Target, UPF0102 protein E7326_03090 from Clostridia: MSGSDIVRVGLLGEMIALAALRRKGMKLVCRRYRGGSGEIDLVMQDGKTLVFTEVKYRPMGRVGDGLHAVMQDKRRRLRSAAAHYLAAHPGQLADVRFDCVEVTRAGIRHVKNAF

Starting minibinder: DDEDDLFEFDDDNDEFLEFDESEVDKFNVDSEPFILLKLENEEDKELLKEMMKLARELGDSEEAKRLFKIFLYVILVNN

Here is the predicted structure of the unmutated complex.
């Protein structure tokens, strides 16, 4: 599988996550927002809450692979991009939340307040 | 007595939608004309069209076909 195919497969996973979140009643605000030191895969609205969402596509699901260190760096970059988003949209009064959606062959896991 | 059953409702912060593999396998790329007719929400139609474009760009990739079936399952089945 080429590097271009790996990126496209990730986008398919992102589309699945988006569809799942919409089925839960969340609304898409924008996709792949870039700002600050990072990128936000999905910016969603969940009622009054603005949700900055990281999507992980894990076709081979792995357990116990040092995720804590990766999560800390990802948390910082995600929060940096979210701060940039909020500064660019100052009229939006909302609670904020940082979620993770994991897409696997077996299912979709949605973790609120993952970051 | 089971008053502890009041906490049987799991933490809504961590939700898992398990796929029924037999239901996912019923979908395929050849079903798309009928699926577009079944969708009533315009946003869902646009999502499907975008998903089809991305999957088509991957050609005959088995992983892309599987992800497309999962996508169809998610937009059509609410379990």
């Amino acid at each position: 599988m080429s590097g271009s195919d790996i990126v496209r497969v990730g986008l398919l996973g992102e589309m699945i996550a988006l569809a799942a979140l919409r089925r839960k009643g969340m609304k898409l605000v924008c996709r792949r927002y870039r700002g600050g030191s990072g990128e936000i895969d999905l910016v969603m609205q969940d009622g009054k809450t603005l949700v900055f969402t990281e999507v992980k596509y894990r076709p081979m699901g792995r357990v116990g692979d040092g995720l804590h260190a990766v999560m800390q760096d990802k948390r910082r970059r995600l929060r940096s991009a979210a701060a940039h988003y909020l500064a660019a949209h100052p009229g939006q009064l909302a609670d904020v939340r940082f979620d993770c959606v994991e897409v696997t062959r077996a299912g979709i896991r949605h973790v609120k307040n993952a970051f | 007595d089971d008053e502890d059953d009041l906490f049987e409702f799991d933490d809504d912060n961590d939700e898992f939608l398990e796929f029924d593999e037999s239901e996912v396998d019923k979908f395929n790329v050849d079903s798309e004309p009928f699926i577009l007719l079944k969708l009533e929400n315009e946003e869902d139609k646009e999502l499907l069209k975008e998903m089809m474009k991305l999957a088509r760009e991957l050609g005959d990739s088995e992983e892309a076909k599987r992800l497309f079936k999962i996508f169809l399952y998610v937009i059509l089945v609410n379990n």

All structures and outcomes described here were computed, and none was measured experimentally.

## Variant 1: M51L, L54I

In the binder's second helix, Met51 lay against target Leu12 and Met15, and Leu54 against target Leu11 and Leu12. With both changed, predicted affinity increased over the starting design, and this variant became the parent.

Leu51 kept the same partners, while Ile54 also reached target Arg8. The branched side chains may have fitted this hydrophobic helix face more snugly, though their contributions could not be separated.

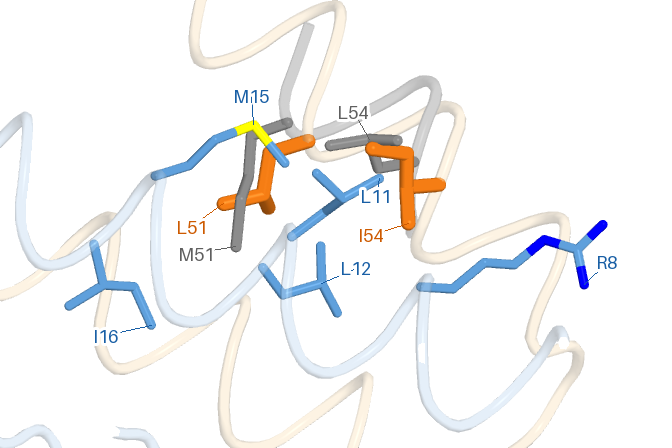
L54I and M51L beside target Arg8, Leu11, Leu12 and Met15, with old side chains gray, new ones orange and target residues blue. Only one of the repeated predictions is pictured each time, with dashes for its possible hydrogen bonds; some don't hold up in repeat predictions, and the text doesn't count them.

## Variant 2: F7W, K26S, I70M

Binder loop residues Phe7 and Lys26 had no lasting target contact, while Ile70, in the third helix, touched target Ile16. Modelling suggested better binding, and all three changes passed into the new parent.

Met70 lay against target Gly107 and Ile108, and binder Phe19 lost some packing nearby. Trp7 and Ser26 stayed off the interface, so methionine's flexible reach to the target strand was the likeliest explanation, although it was not tested alone.

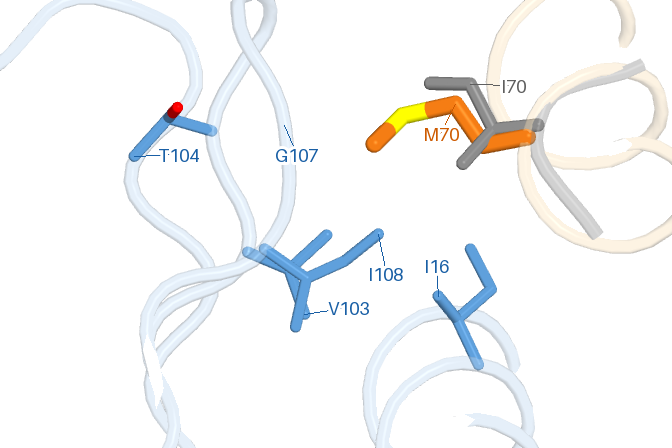
I70M with target Ile16, Gly107 and Ile108.

## Variant 3: E50D, L67W

Binder Glu50 touched target Met15 and formed a salt bridge with Arg31. Binder Leu67 sat among target Leu12, Ile16 and Tyr57. With these changes, the modelled complex weakened greatly, and the parent was kept.

The shorter Asp50 lost the bridge. Trp67 additionally reached target Val9 and Val103, but binder Leu58, Glu63 and Phe71 each lost packing, suggesting that the large ring crowded its neighbors.

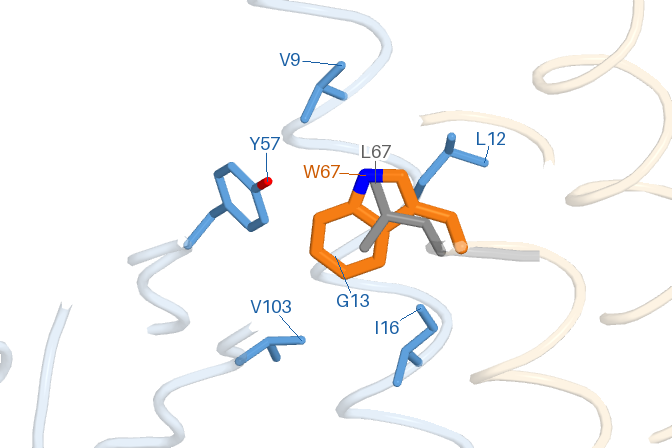
L67W among target Val9, Leu12, Ile16, Tyr57 and Val103.

## Variant 4: W7F, N13R

Binder Trp7 had no regular partner, and loop residue Asn13 touched target Lys112, with a hydrogen bond between their backbones. The changes left the binder neither more nor less potent in the prediction, and the parent stood.

Arg13 preserved both interactions, as might be expected where the backbone does the bonding. Phe7 made no lasting contact.

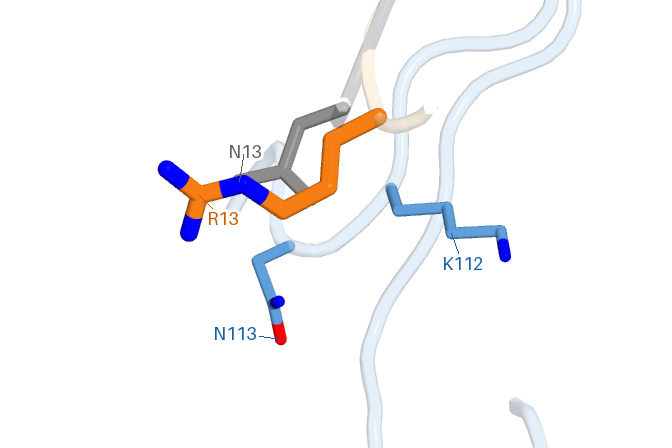
N13R beside target Lys112 and Asn113.

## Variant 5: F16S, M70Q

Phe16, on the binder's first strand, covered target Ala106 through Arg109, and binder Met70 met Gly107 and Ile108 in the same stretch. Predicted affinity fell sharply relative to the parent, which was retained.

Ser16 lost hold of the target, and Gln70 hydrogen-bonded to the backbone of target Thr104. The binder shifted, gaining contacts near its N-terminus but losing its links to target Lys112 and the bridge from its Asp14 to target Arg109. Polar groups probably could not replace the nonpolar cover over this strand.

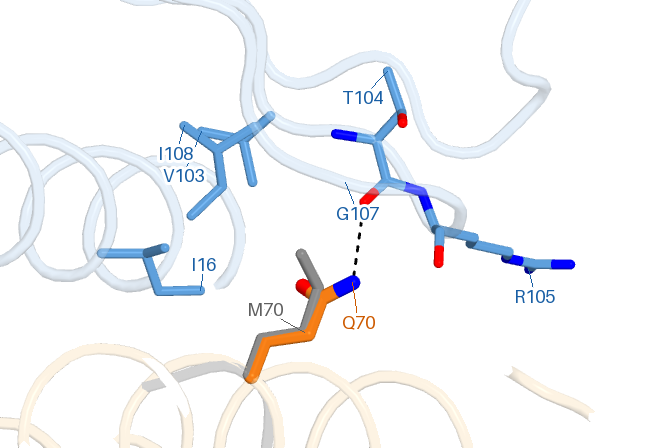
M70Q with target Thr104, Gly107 and Ile108.

## Variant 6: E43Y, E50R, L76Q

Binder Glu43 and Glu50 formed salt bridges with target Arg22 and Arg31, respectively, while binder Leu76 had no steady partner. The calculation suggested much poorer binding, so the changes were dropped.

Tyr43 still touched target Arg22 but without the bridge, Arg50 put a positive charge near target Arg31, and Gln76 stayed clear. Lost attraction and added repulsion plausibly combined.

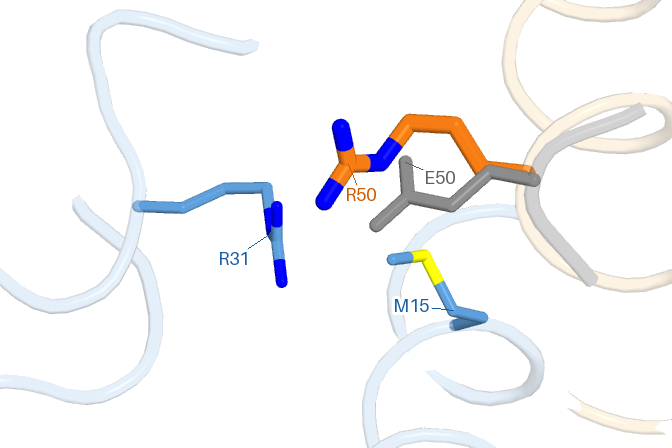
E50R beside target Met15 and Arg31.

## Variant 7: D44E, L58V

At opposite ends of the binder's second helix, Asp44 paired with target Arg22 and Arg23, and Leu58 touched target Asp5, Arg8 and Val9. Owing to the changes, the complex was predicted to weaken, and the parent remained.

Glu44 kept both salt bridges, whereas Val58 reached only target Arg8. Valine's shorter reach seemed the likelier cause, though binder Ile75 also lost its packing against target Arg23.

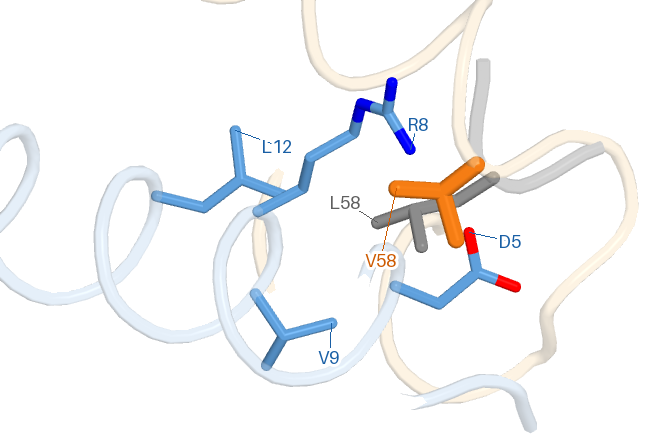
L58V with target Asp5, Arg8 and Val9.

## Variant 8: F16Y, N41D, I75V

Binder Phe16 lay along target Ala106 through Arg109, loop residue Asn41 hydrogen-bonded to target Arg22, and Ile75 touched target Arg23 and bonded to it through the backbone. The changes left predicted potency about level, and none was adopted.

Tyr16 retained most of the ring's packing and hydrogen-bonded to the backbone of target Ala106. Asp41 formed a salt bridge with target Arg22, while Val75 kept its packing but lost the backbone bond. Small gains and losses may have cancelled.

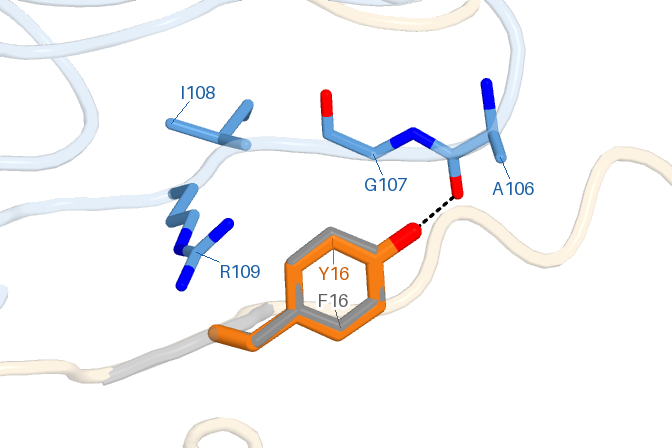
F16Y along target Ala106, Gly107, Ile108 and Arg109.

## Variant 9: E57R, E63I, M70Y

Binder Glu57 formed a salt bridge with target Arg8. Glu63, in the third helix, touched target Val9 and hydrogen-bonded to Tyr57, and binder Met70 met target Gly107 and Ile108. Computed affinity dropped far below that of the parent, which stayed.

No reliable binding arrangement emerged, so new contacts could not be read. Charge reversal beside target Arg8, loss of a hydrogen-bonding group and a bulky ring at binder position 70 were all possible causes.

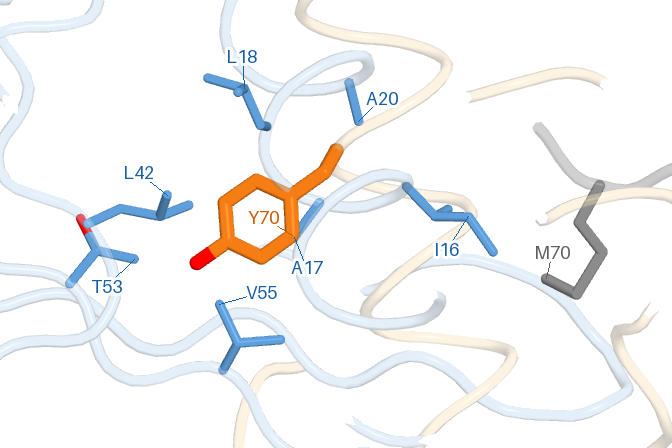
M70Y overlaid on the parent's pose, with target Ile16, Ala17, Leu18 and Ala20.

## Variant 10: D44Y, L47F, E63Y

Binder Asp44 bridged to target Arg22 and Arg23, Leu47 touched target Met15 and Leu18, and Glu63 met target Val9 and Tyr57. Modelling pointed to far poorer binding, and the parent was unchanged.

Tyr44 touched target Ala19 and Arg22 without salt bridges, Phe47 kept only target Met15, and Tyr63 turned to target Met1 and Pro59. Binder Glu50 also lost its bridge to target Arg31. The rings apparently made up for little of the lost polar pairing.

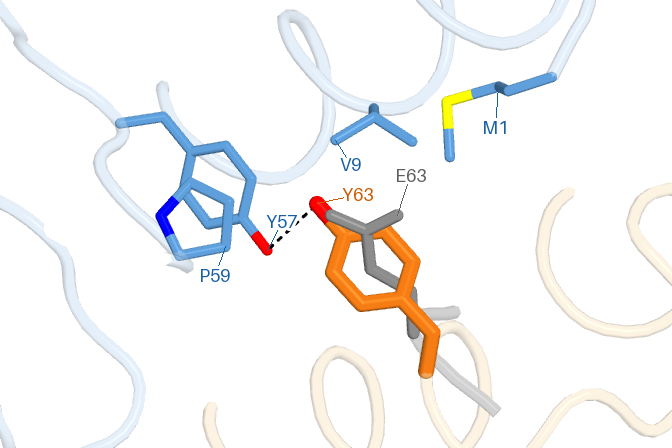
E63Y with target Met1, Val9, Tyr57 and Pro59.

## Variant 11: N13E, F19W, L51E

Binder loop residues Asn13 and Phe19 made backbone hydrogen bonds with target Lys112 and Ala106, respectively, and Leu51 rested on target Leu12 and Met15. With these changes, the predicted complex weakened severely, and the parent was kept.

The model could not place the binder with confidence. Burying the charge of Glu51 against a hydrophobic surface was a plausible cause, but the other changes could not be excluded.

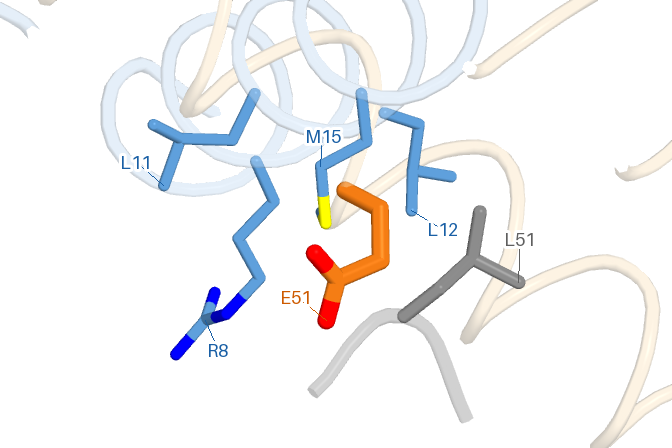
L51E superimposed on the parent's pose, near target Leu11, Leu12 and Met15.

## Variant 12: L51I, E63F

Binder Leu51 contacted target Leu12 and Met15, while Glu63 touched target Val9 and hydrogen-bonded to Tyr57. The pair rendered the binder much less potent in the prediction and was discarded.

Its placement was again uncertain. Phe63 could not supply glutamate's hydrogen bond, and isoleucine, which branches closer to the backbone than leucine, may have fitted position 51 poorly.

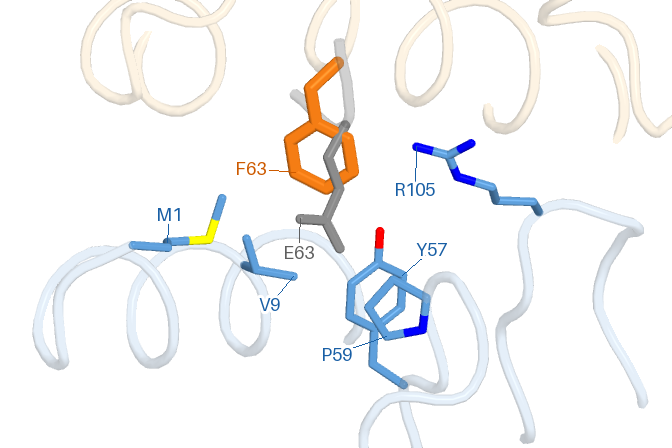
E63F near target Val9, Tyr57 and Pro59.

## Variant 13: D1S, E15S, E18K

Binder Asp1 had no lasting contact, and strand residue Glu18 only grazed target Ala106. Binder Glu15 made a salt bridge with target Lys24 and a backbone hydrogen bond with His110. Predicted affinity was roughly maintained, and the parent stood.

Ser15 kept the backbone bond and hydrogen-bonded to target Lys24, suggesting that the bridge was replaceable. Ser1 and Lys18 remained peripheral. Binder Leu6 and Trp7 gained packing, perhaps offsetting contacts that Asp44 and Ile75 lost with target Arg23.

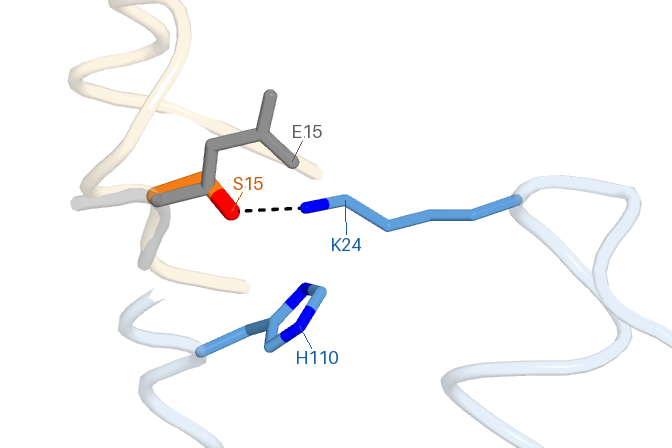
E15S with target Lys24 and His110.

## Variant 14: E15D, E43P, L51Q

Binder Glu15 paired with target Lys24 and His110, Glu43 with target Arg22, and Leu51 lay on target Leu12 and Met15. The calculation indicated much weaker binding, so the parent remained.

No dependable pose was found. Since serine had been tolerated at position 15, suspicion fell more on Pro43, which removed a charge and could distort the helix, and on polar Gln51 facing the hydrophobic patch.

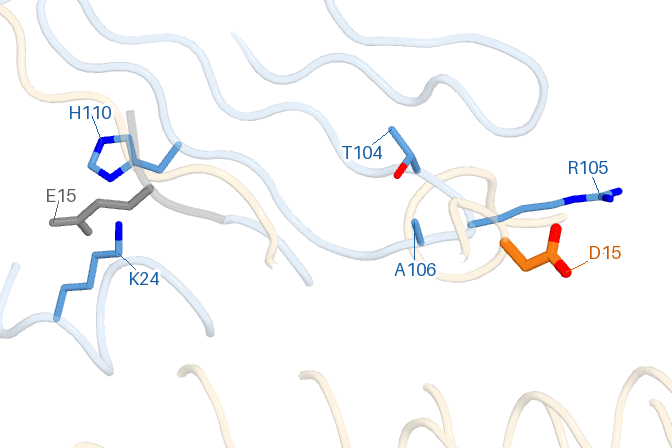
E15D overlaid on the parent's pose, with target Lys24 and His110.

## Variant 15: L67F, F71R

In the binder's third helix, Leu67 touched target Leu12, Ile16 and Tyr57, and Phe71 covered target Met15, Ile16 and Ala19. Following these changes, the modelled complex weakened drastically, and neither was carried forward.

The binder's position could not be trusted. Arg71 would have brought a charge onto a nonpolar surface, and Phe67 may have caused crowding, as suspected for tryptophan.

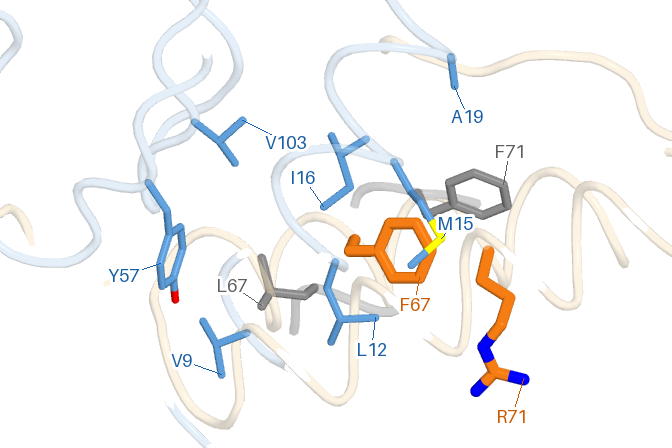
L67F and F71R laid onto the parent's pose, with target Leu12, Met15, Ile16, Ala19 and Tyr57.

## Variant 16: D12V, I54M

Binder loop residue Asp12 brushed target Lys112, and Ile54 touched target Arg8, Leu11, Leu12 and Met15. The changes made the binder far less potent by prediction, and the parent was retained.

Val12 had no steady contact, and Met54 lost target Arg8. Binder Glu57, Met70 and Phe71 lost some packing while Phe19 gained some. Unbranched methionine may have seated the helix differently, but the contacts did not fully explain so large a drop.

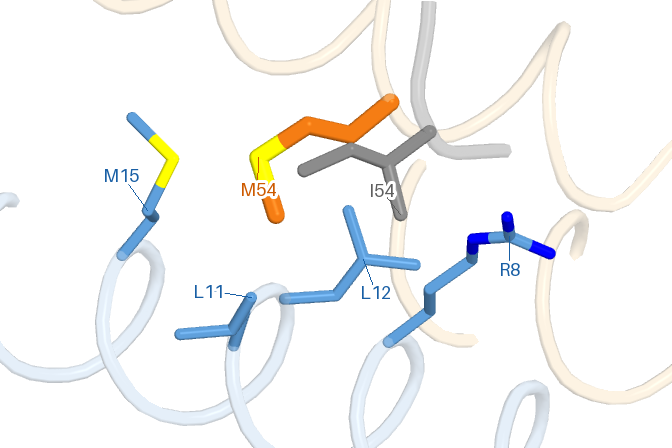
I54M with target Arg8, Leu11, Leu12 and Met15.

## Overall best design

Variant 2 was the best, carrying F7W, K26S, M51L, L54I and I70M. It was predicted to bind better than the starting design, with a confidently modelled interface.

Final sequence: DDEDDLWEFDDDNDEFLEFDESEVDSFNVDSEPFILLKLENEEDKELLKELMKIARELGDSEEAKRLFKMFLYVILVNN

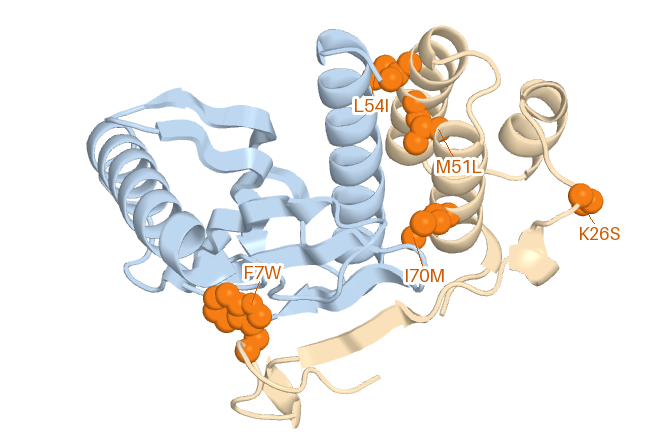
The whole final complex, with the target pale blue, the binder pale orange and side chains differing from the start as orange spheres.

## What the predictions favored

Because changes always came in groups, single-position preferences remained inferences. Over the target helix bearing Leu12, Met15 and Ile16, the predictions favored a hydrophobic face of binder Leu47, Leu51, Ile54, Leu58, Leu67 and Phe71. Variants with polar or charged residues at 51 or 71, larger rings at 47 or 67, or a shorter side chain at 58 all fared worse, as did those with Ile51 or Met54.

Along target Ala106 through Lys112, they favored backbone hydrogen bonds from binder residues 13, 15, 17 and 19, with phenylalanine or tyrosine at 16 and methionine at 70. Side chains at 13 and 15 had some latitude.

Around the rim, they favored acidic binder residues: Glu43 and Asp44 for target Arg22 and Arg23, Glu50 for Arg31, Glu57 for Arg8, and Glu63 for Tyr57. Every variant that put a positive or hydrophobic side chain at these positions was predicted to bind far more weakly, so such changes appeared best avoided.